# Point Mutations in a Nanobody Against Phosphohistidine Phosphatase

The target is phosphohistidine phosphatase from Arcobacter sp.

Target sequence: MKKLYLLRHAKSSWEDSSLKDIDRPLNNRGKNQVKYMKEFVLKNNIKPDLILCSTSNRTKLTVNGIFDKKNCVFIDSLYHASSTEIMGIIKKVEKQIDSLMIIGHNPGLNEFAYGLINFENNIQTASLIEIDILIDDWKDFHKNDSKFVSYTNPPKKK

Starting nanobody, numbered sequentially along the chain: QVQLQESGGGLVQAGGSLRLSCAASGSTSGINDMGWYRQAPGKQRELVAAITRLLIAYYANSVKGRFTISRDNAANTVYLQMNSLKPEDTAVYYCNVHSGEEGTAGEDYWGQGTQVTVSS

A model of the two together, with the target as the first chain:
């Protein structure tokens, strides 16, 4: 009934030590990951009804590089959000939203995916998890109704 | 650049209502979401409500059913109707707008903040 996408930000740079963590940009590999994922979402017609995105530079660059036209809300509390915080954020989504994307950070995103669908792998940068959820309303979102659909990881090379 | 002009704060008794508005001007063609955060003394700033260009709203649980966010895209103005106000709603309310071109981080713009004080 509902669809949930989890997307980890693309690979960021530590080259400028004067930047705060929240301000770190993408590195060259991260930019290439964004290009790959842009083509992937277009090819597969992935158009979330709503995107909730962390306010960090790397998540902003990720979402703005992948999606041209989007319904995106940037939320401070997604910056390094815990699994519990991610759950709480999802439950606030309005009933009429059928597909939702969360763009965030590890380890919270990984812990959330593990708890929700027993996802045992490390979520790589710019990787997308697709989950089907058998609910009518996001306020009723909880673990028992979630089914893993797919995991897409951008190539490491090139 | 985007400039934000907030209005509508003030002092109100518990159970009362206020309406906030925030008008964006300048380079507004790139505006994505608009909304409000609030910050009470000694607490972290929290999202109150946000609304997308296609009028999809997102609310904090503490205000759901009492506050209504709306947006006039032609006027680049966002409104927050605050009903059934509680002392716990006392805070500085900041208008927040995210804008940016495709492929950029975009920019976050913040208003100066408007004080909302709810007395019992």
């Amino acid at each position: 009934m509902k669809k949930l996408y989890l997307l980890r930000h693309a690979k960021s740079s530590w080259e400028d030590s004067s930047l705060k963590d929240i301000d770190r940009p993408l590195n060259n590999r991260g930019k290439n990951q964004v290009k790959y994922m842009k083509e992937f979402v277009l090819k597969n017609n992935i158009k979330p009804d709503l995107i909730l995105c962390s306010t960090s530079n790397r998540t902003k660059l990720t979402v703005n590089g992948i999606f041209d036209k989007k319904n995106c809300v940037f939320i401070d509390s997604l910056y390094h959000a815990s699994s519990t915080e991610i759950m709480g954020i999802i439950k606030k989504v309005e009933k009429q939203i059928d597909s939702l994307m969360i763009i965030g950070h590890n380890p919270g995103l990984n812990e959330f995916a593990y708890g929700l669908i027993n996802f045992e792998n490390n979520i790589q940068t710019a990787s997308l998890i697709e989950i089907d959820i058998l609910i009518d309303d996001w306020k009723d979102f909880h673990k028992n109704d979630s089914k893993f659909v797919s995991y897409t990881n951008p190539p490491k090379k090139k | 650049q985007v400039q934000l002009q907030e209005s509508g704060g003030g002092l109100v008794q518990a159970g009362g209502s206020l309406r906030l508005s925030c008008a964006a001007s300048g380079s507004t063609s790139g505006i994505n979401d608009m909304g409000w955060y609030r910050q009470a003394p000694g607490k972290q700033r929290e999202l109150v409500a946000a609304i997308t260009r296609l009028l999809i709203a997102y609310y904090a649980n503490s205000v759901k059913g009492r506050f209504t966010i709306s947006r006039d895209n032609a006027a680049n103005t966002v409104y927050l109707q605050m009903n059934s106000l509680k002392p716990e709603d006392t805070a500085v309310y900041y208008c927040n707008v995210h804008s940016g071109e495709e492929g950029t981080a975009g920019e976050d713009y913040w208003g100066q903040g408007t004080q909302v004080t709810v007395s019992s």

Every structure and every binding effect described here comes from computation; none has been measured in a laboratory.

## 1. His98→Tyr

The first variant changes His98, in CDR3 of the binder, to tyrosine. Its predicted affinity is lower than that of the parent, here the starting design, so the parent stays. In the parent, His98 packs against the target's Lys60 and Phe74. Tyr98 keeps Phe74 and gains a hydrogen bond to the target's Asn64, but elsewhere the binder's Tyr37 loses its hydrogen bond to the backbone of Asp76, and Leu47 loses its packing on Ile75. The larger ring may fit less easily here, at the expense of its neighbors.

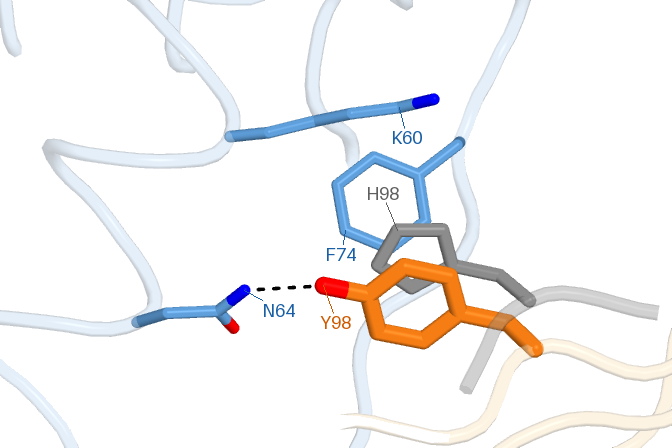
His98→Tyr near the target's Lys60, Asn64 and Phe74, with the old side chain in gray, the new one in orange and the target's residues in blue. Here and below, any dashes link polar atoms that lie close in one sampled model; some don't hold up in repeat predictions, and the text doesn't count them.

## 2. Asp33→Glu

This mutation lengthens the acidic side chain at position 33, in CDR1, by one carbon. It is predicted to be severely damaging, and the parent is kept. Asp33 packs on the target's Val73 in the parent. For Glu33 the model does not settle on a reliable binding mode, so no replacement contacts can be read. The charge is unchanged, which points to the extra length as the likely problem.

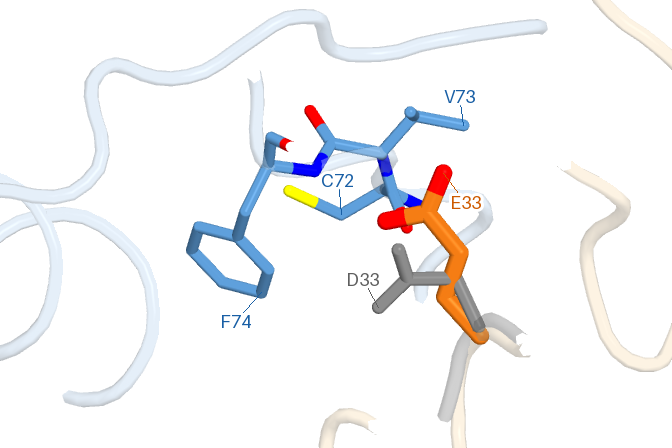
Asp33→Glu laid onto the earlier design's pose, near the target's Cys72, Val73 and Phe74.

## 3. Glu107→Tyr

Here an acidic residue late in CDR3 becomes a large aromatic one. The variant is predicted to strengthen binding, and it becomes the new parent. The contacts do not explain why: neither Glu107 nor Tyr107 has a steady contact with the target, and the backbone hydrogen bond from the binder's Ala105 to the target's Asn64 is actually lost. The gain is best treated as real within the model but unexplained.

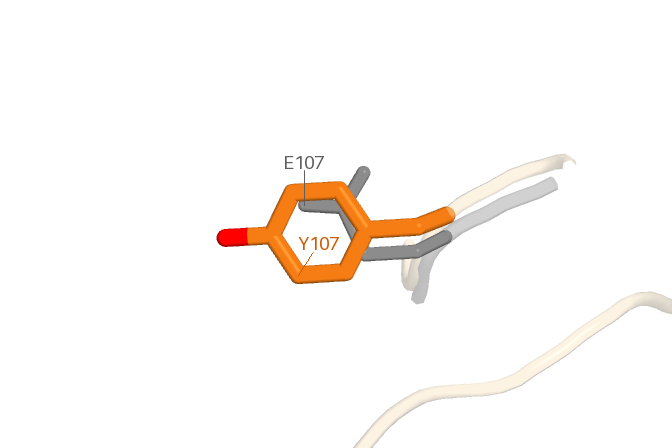
Glu107→Tyr, where no target residue is close enough to be drawn.

## 4. Tyr58→Phe

The mutation removes only the hydroxyl group from Tyr58, in CDR2. A large predicted loss follows, and the parent is unchanged. The ring still packs on the target's Leu52, Ile75, Lys92 and Val93, exactly as before. What disappears is the side chain's hydrogen bond to the backbone of Ile89. Contacts made by the binder's Asp33, Lys64 and Glu102 also weaken. Since the packing survives, the missing polar group is the likeliest cause.

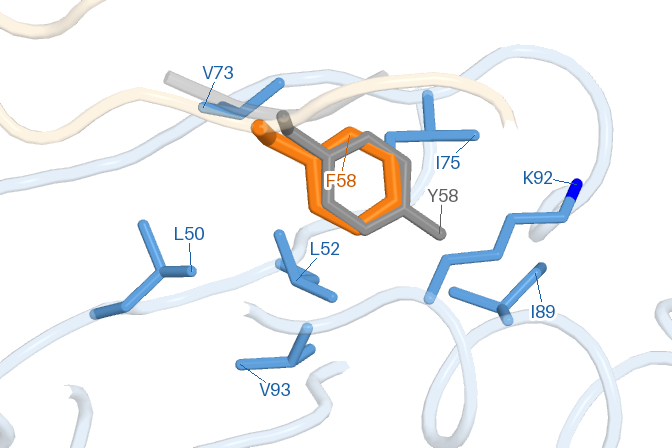
Tyr58→Phe among the target's Leu50, Leu52, Val73, Ile75, Ile89, Lys92 and Val93.

## 5. Glu102→Tyr

This variant replaces the acidic Glu102 of CDR3 with tyrosine. Predicted affinity is higher, and the mutation is carried forward. In the parent, Glu102 packs on the target's Asp68, placing two negative charges close together. Tyr102 still packs there but also reaches Lys38, Gly65 and Phe67, with hydrogen bonds to Lys38 and to the backbone of Gly65. Relief from like-charge repulsion, together with the broader aromatic contact, probably accounts for the improvement.

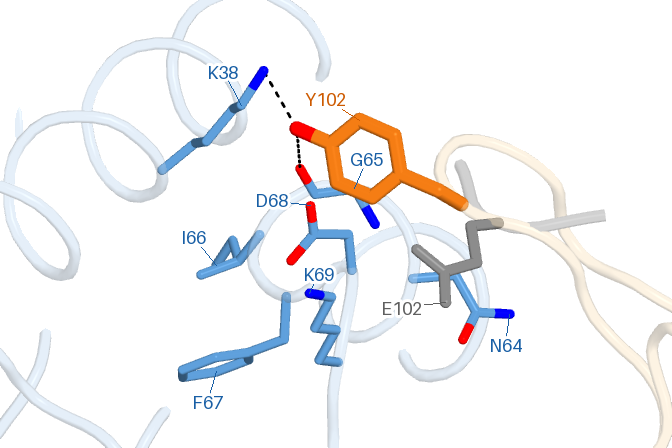
Glu102→Tyr near the target's Lys38, Asn64, Gly65, Ile66, Phe67, Asp68 and Lys69.

## 6. Thr52→Val

Thr52, in CDR2, is exchanged for valine, a side chain of similar size without the hydroxyl. The mutation is predicted to weaken binding greatly, so the parent remains in place. Thr52 both packs on the target's Asn71 and hydrogen-bonds to it. Val52 cannot form that side-chain hydrogen bond, and the model gives no dependable placement for the variant. An unsatisfied polar Asn71 is a reasonable, though indirect, explanation.

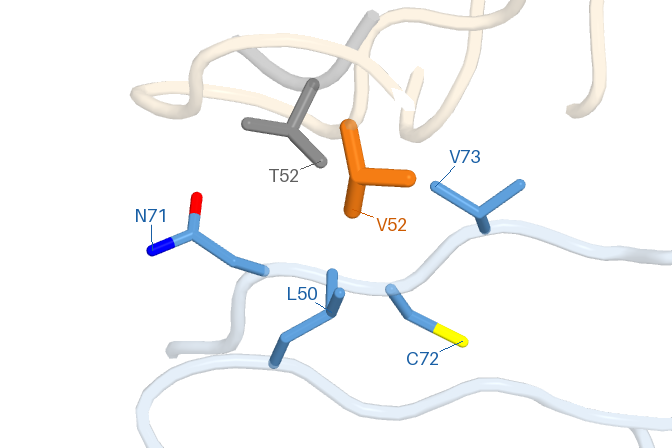
Thr52→Val laid onto the earlier design's pose, near the target's Leu50, Asn71, Cys72 and Val73.

## 7. Ala105→Phe

At position 105, in CDR3, a methyl group gives way to a bulky aromatic ring. The model predicts a large drop in affinity, and the variant is not adopted. Ala105 packs on the target's Leu61 in the parent, whereas the pose of Phe105 is too uncertain to assign contacts. Both side chains are nonpolar, so size is the more likely difficulty.

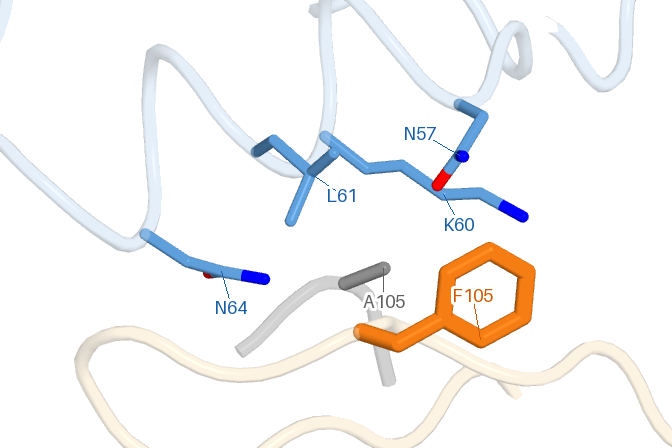
Ala105→Phe near the target's Asn57, Lys60, Leu61 and Asn64.

## 8. His98→Tyr, in the current parent

The mutation from the first variant is repeated, now alongside Tyr102 and Tyr107. It is predicted to be highly damaging, a larger loss than in the starting design, and the parent stays. Tyr98 packs on the target's Lys60 and Phe74 and hydrogen-bonds to Asn64, which locally is more than His98 achieves with Phe74 alone. However, the binder's Asp33 loses its contacts with Val73 and the backbone of Phe74, and Tyr37 loses its hydrogen bond to the backbone of Asp76. As before, the added bulk may disturb the surrounding interface.

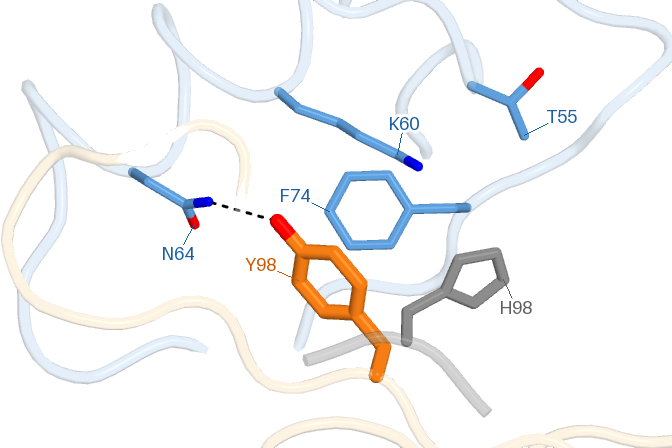
His98→Tyr in the current parent, near the target's Thr55, Lys60, Asn64 and Phe74.

## 9. Leu54→His

This CDR2 mutation swaps a greasy side chain for a polar aromatic one. It is predicted to be tolerated, with affinity about level with the parent, and it is not carried forward. Leu54 packs on the target's Asn71; His54 does the same and adds a hydrogen bond to it. The new polar contact may simply offset what is given up with leucine, leaving little net change.

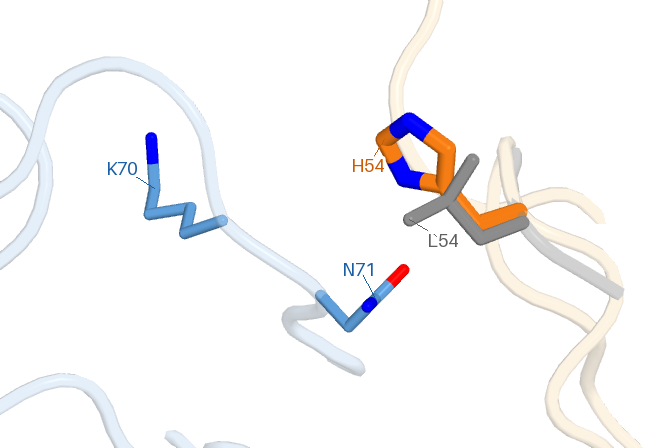
Leu54→His near the target's Lys70 and Asn71.

## 10. His98→Val

Position 98 is now given a smaller, nonaromatic side chain. Predicted binding is much weaker, and His98 is retained. In the parent, His98 packs on the target's Phe74. With Val98 the model offers no trustworthy pose, so the new contacts are unknown. Valine lacks the ring that can stack against an aromatic partner, while tyrosine, also unfavorable here, is larger; histidine may suit the site as an aromatic residue of moderate size.

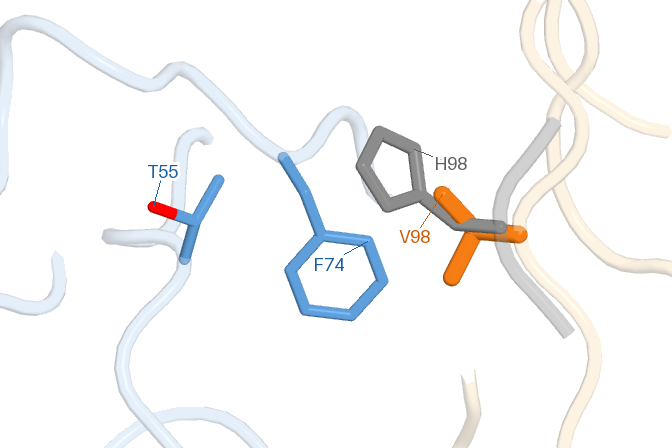
His98→Val near the target's Thr55 and Phe74.

## 11. Gly106→Leu

Gly106, in CDR3, gains a branched hydrophobic side chain. The variant shows a predicted gain in affinity and becomes the parent. Glycine has no steady contact with the target, while Leu106 packs on Lys60, Asn64 and Phe74. The binder's Glu101 also gains a backbone hydrogen bond to Asn64. There are costs: Tyr102 gives up its packing on Lys38 and its hydrogen bond to the backbone of Gly65, and Ala105 leaves Leu61. The new nonpolar contact appears to outweigh them.

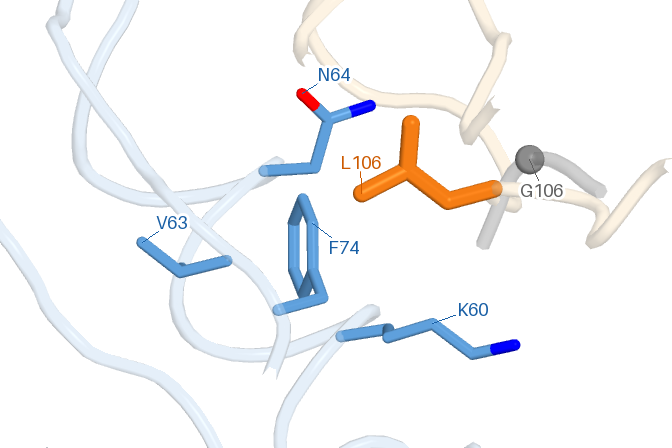
Gly106→Leu near the target's Lys60, Val63, Asn64 and Phe74.

## 12. Asp33→Tyr

In this variant the small acidic residue in CDR1 becomes a large aromatic one. It is predicted to be strongly damaging, and the parent holds. Asp33 now packs on the target's Val73 and hydrogen-bonds to the backbone of Phe74. Tyr33 has no reliably modelled position, so neither contact can be confirmed. Its much greater size is a plausible reason.

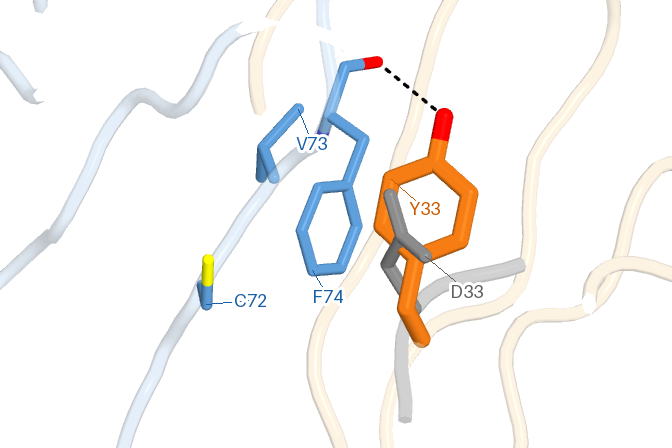
Asp33→Tyr near the target's Cys72, Val73 and Phe74.

## 13. Asp33→Met

Methionine tests an uncharged, flexible side chain at the same position. Predicted affinity falls sharply, and Asp33 stays. Met33 packs on both Val73 and Phe74 of the target, more nonpolar contact than aspartate has, but the hydrogen bond to the backbone of Phe74 is gone. The binder's Tyr58 picks up Val73, while Ile56 loses Leu50. Extra packing evidently does not make up for the lost polar contact in the model.

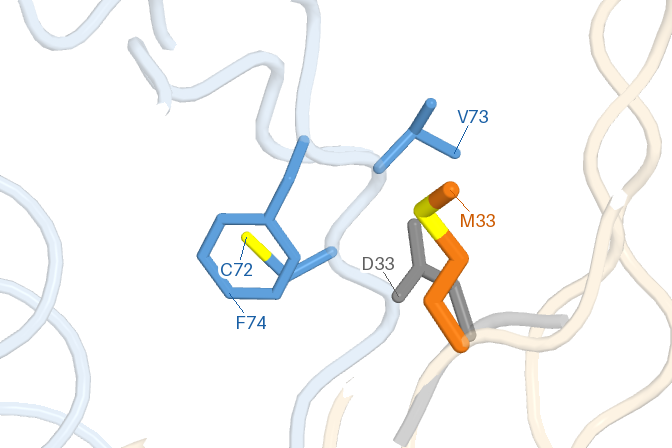
Asp33→Met near the target's Cys72, Val73 and Phe74.

## 14. Tyr102→Asn

The tyrosine introduced at position 102 is replaced by a small polar residue. The mutation is predicted to weaken binding, and the parent is kept. Tyr102 packs on the target's Phe67 and Asp68. Asn102 stays on Asp68 and hydrogen-bonds to its backbone, but no longer touches Phe67. The binder's Asn32 also gains a hydrogen bond to the backbone of Cys72. These polar gains seem not to replace the aromatic contact.

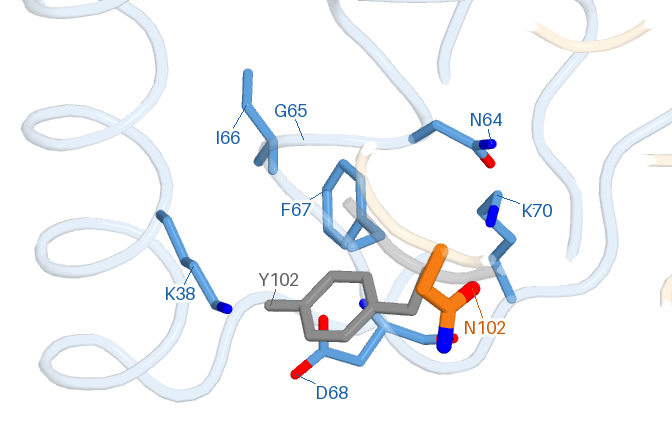
Tyr102→Asn near the target's Lys38, Asn64, Gly65, Ile66, Phe67, Asp68 and Lys70.

## 15. Tyr102→Leu

Now position 102 receives a hydrophobic side chain with no ring. This too brings a predicted loss, and Tyr102 remains. Leu102 packs on the target's Asp68 but, like asparagine, misses Phe67. Being hydrophobic is apparently not enough; the reach and aromatic character of tyrosine seem to matter.

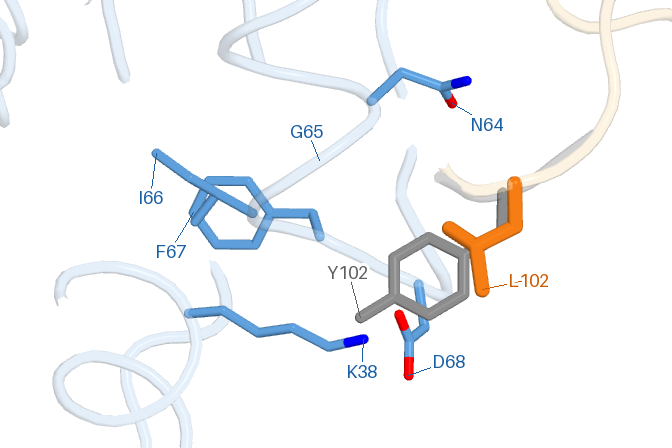
Tyr102→Leu near the target's Lys38, Asn64, Gly65, Ile66, Phe67 and Asp68.

## 16. Asp33→Glu, in the current parent

The lengthened acid is tried again, this time with Tyr102, Leu106 and Tyr107 present. It is predicted to be damaging, though less severely than in the starting design, and is not adopted. Glu33 packs on the target's Val73 and Phe74 and keeps the hydrogen bond to the backbone of Phe74. Yet the binder's Tyr37 and Arg45 lose their contacts with Asp76, including the salt bridge from Arg45. The longer side chain may fit only by disturbing these neighbors.

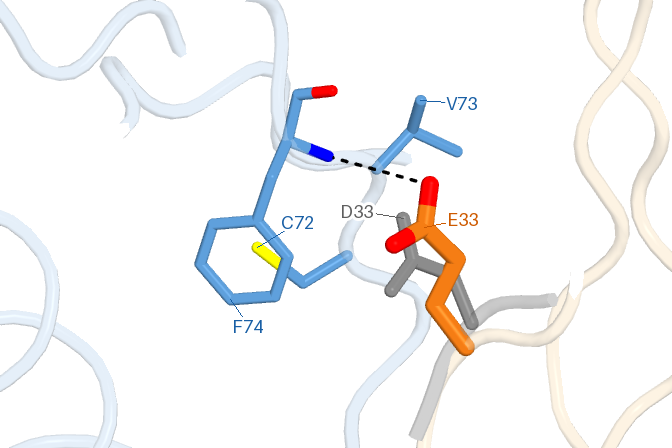
Asp33→Glu in the current parent, near the target's Cys72, Val73 and Phe74.

## 17. Gly100→Leu

This mutation puts a hydrophobic side chain on Gly100, in CDR3. A large loss in affinity is predicted, and the parent stands. Gly100 makes only marginal contact with the target's Asn64, while Leu100 packs on it. In exchange, the binder's Glu101 loses its backbone hydrogen bond to Asn64, Tyr102 loses Phe67, and Ile56 loses Leu50. The added bulk probably displaces better contacts nearby.

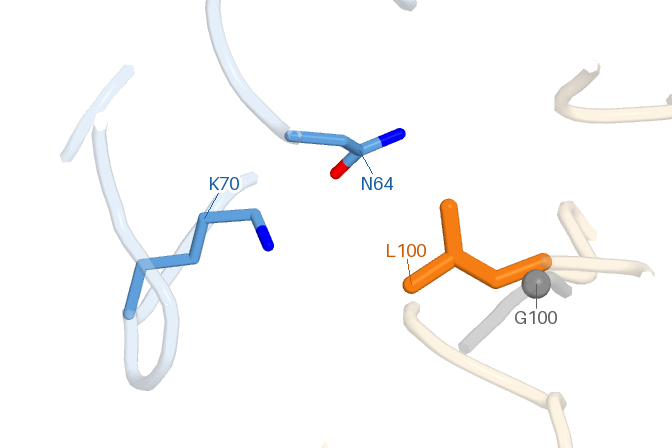
Gly100→Leu near the target's Asn64 and Lys70.

## The overall best design

The best design carries three mutations: Glu102→Tyr, Gly106→Leu and Glu107→Tyr. Its predicted affinity is much higher than that of the starting nanobody.

Final sequence: QVQLQESGGGLVQAGGSLRLSCAASGSTSGINDMGWYRQAPGKQRELVAAITRLLIAYYANSVKGRFTISRDNAANTVYLQMNSLKPEDTAVYYCNVHSGEYGTALYDYWGQGTQVTVSS

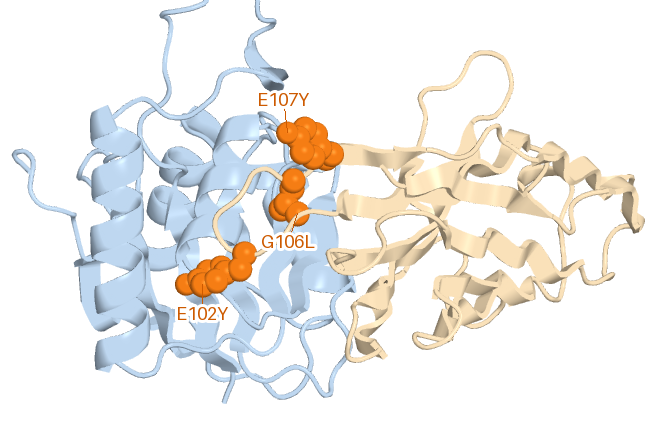
The whole final complex, with the target in pale blue, the binder in pale orange and the side chains that differ from the start as orange spheres.

## What this target wants from a binder

The predictions favor a compact acid at position 33, where aspartate can hydrogen-bond to the backbone of the target's Phe74. Glutamate, tyrosine and methionine all lose predicted affinity there. In CDR2, they favor keeping the hydroxyls of Thr52, facing Asn71, and Tyr58, facing the backbone of Ile89. Position 54 is more forgiving: leucine and histidine perform about equally.

In CDR3, histidine is preferred at position 98 over both tyrosine and valine, beside the target's Phe74. Position 102 favors tyrosine, which can reach Phe67; glutamate, beside the acidic Asp68, is predicted to be weaker, as are asparagine and leucine. Leucine at position 106 adds useful nonpolar contact around Lys60, Asn64 and Phe74. Tyrosine at position 107 is also favored, for reasons the contacts do not reveal.

The predictions advise against bulk at positions 100 and 105, where leucine and phenylalanine, respectively, are costly. More broadly, a mutation that adds a contact can still lower predicted affinity if it disturbs its neighbors. The modelled salt bridges from Arg45 to the target's Asp76 and from Asp108 to Lys60 look worth preserving, but neither binder residue has been varied here, so their importance remains an assumption.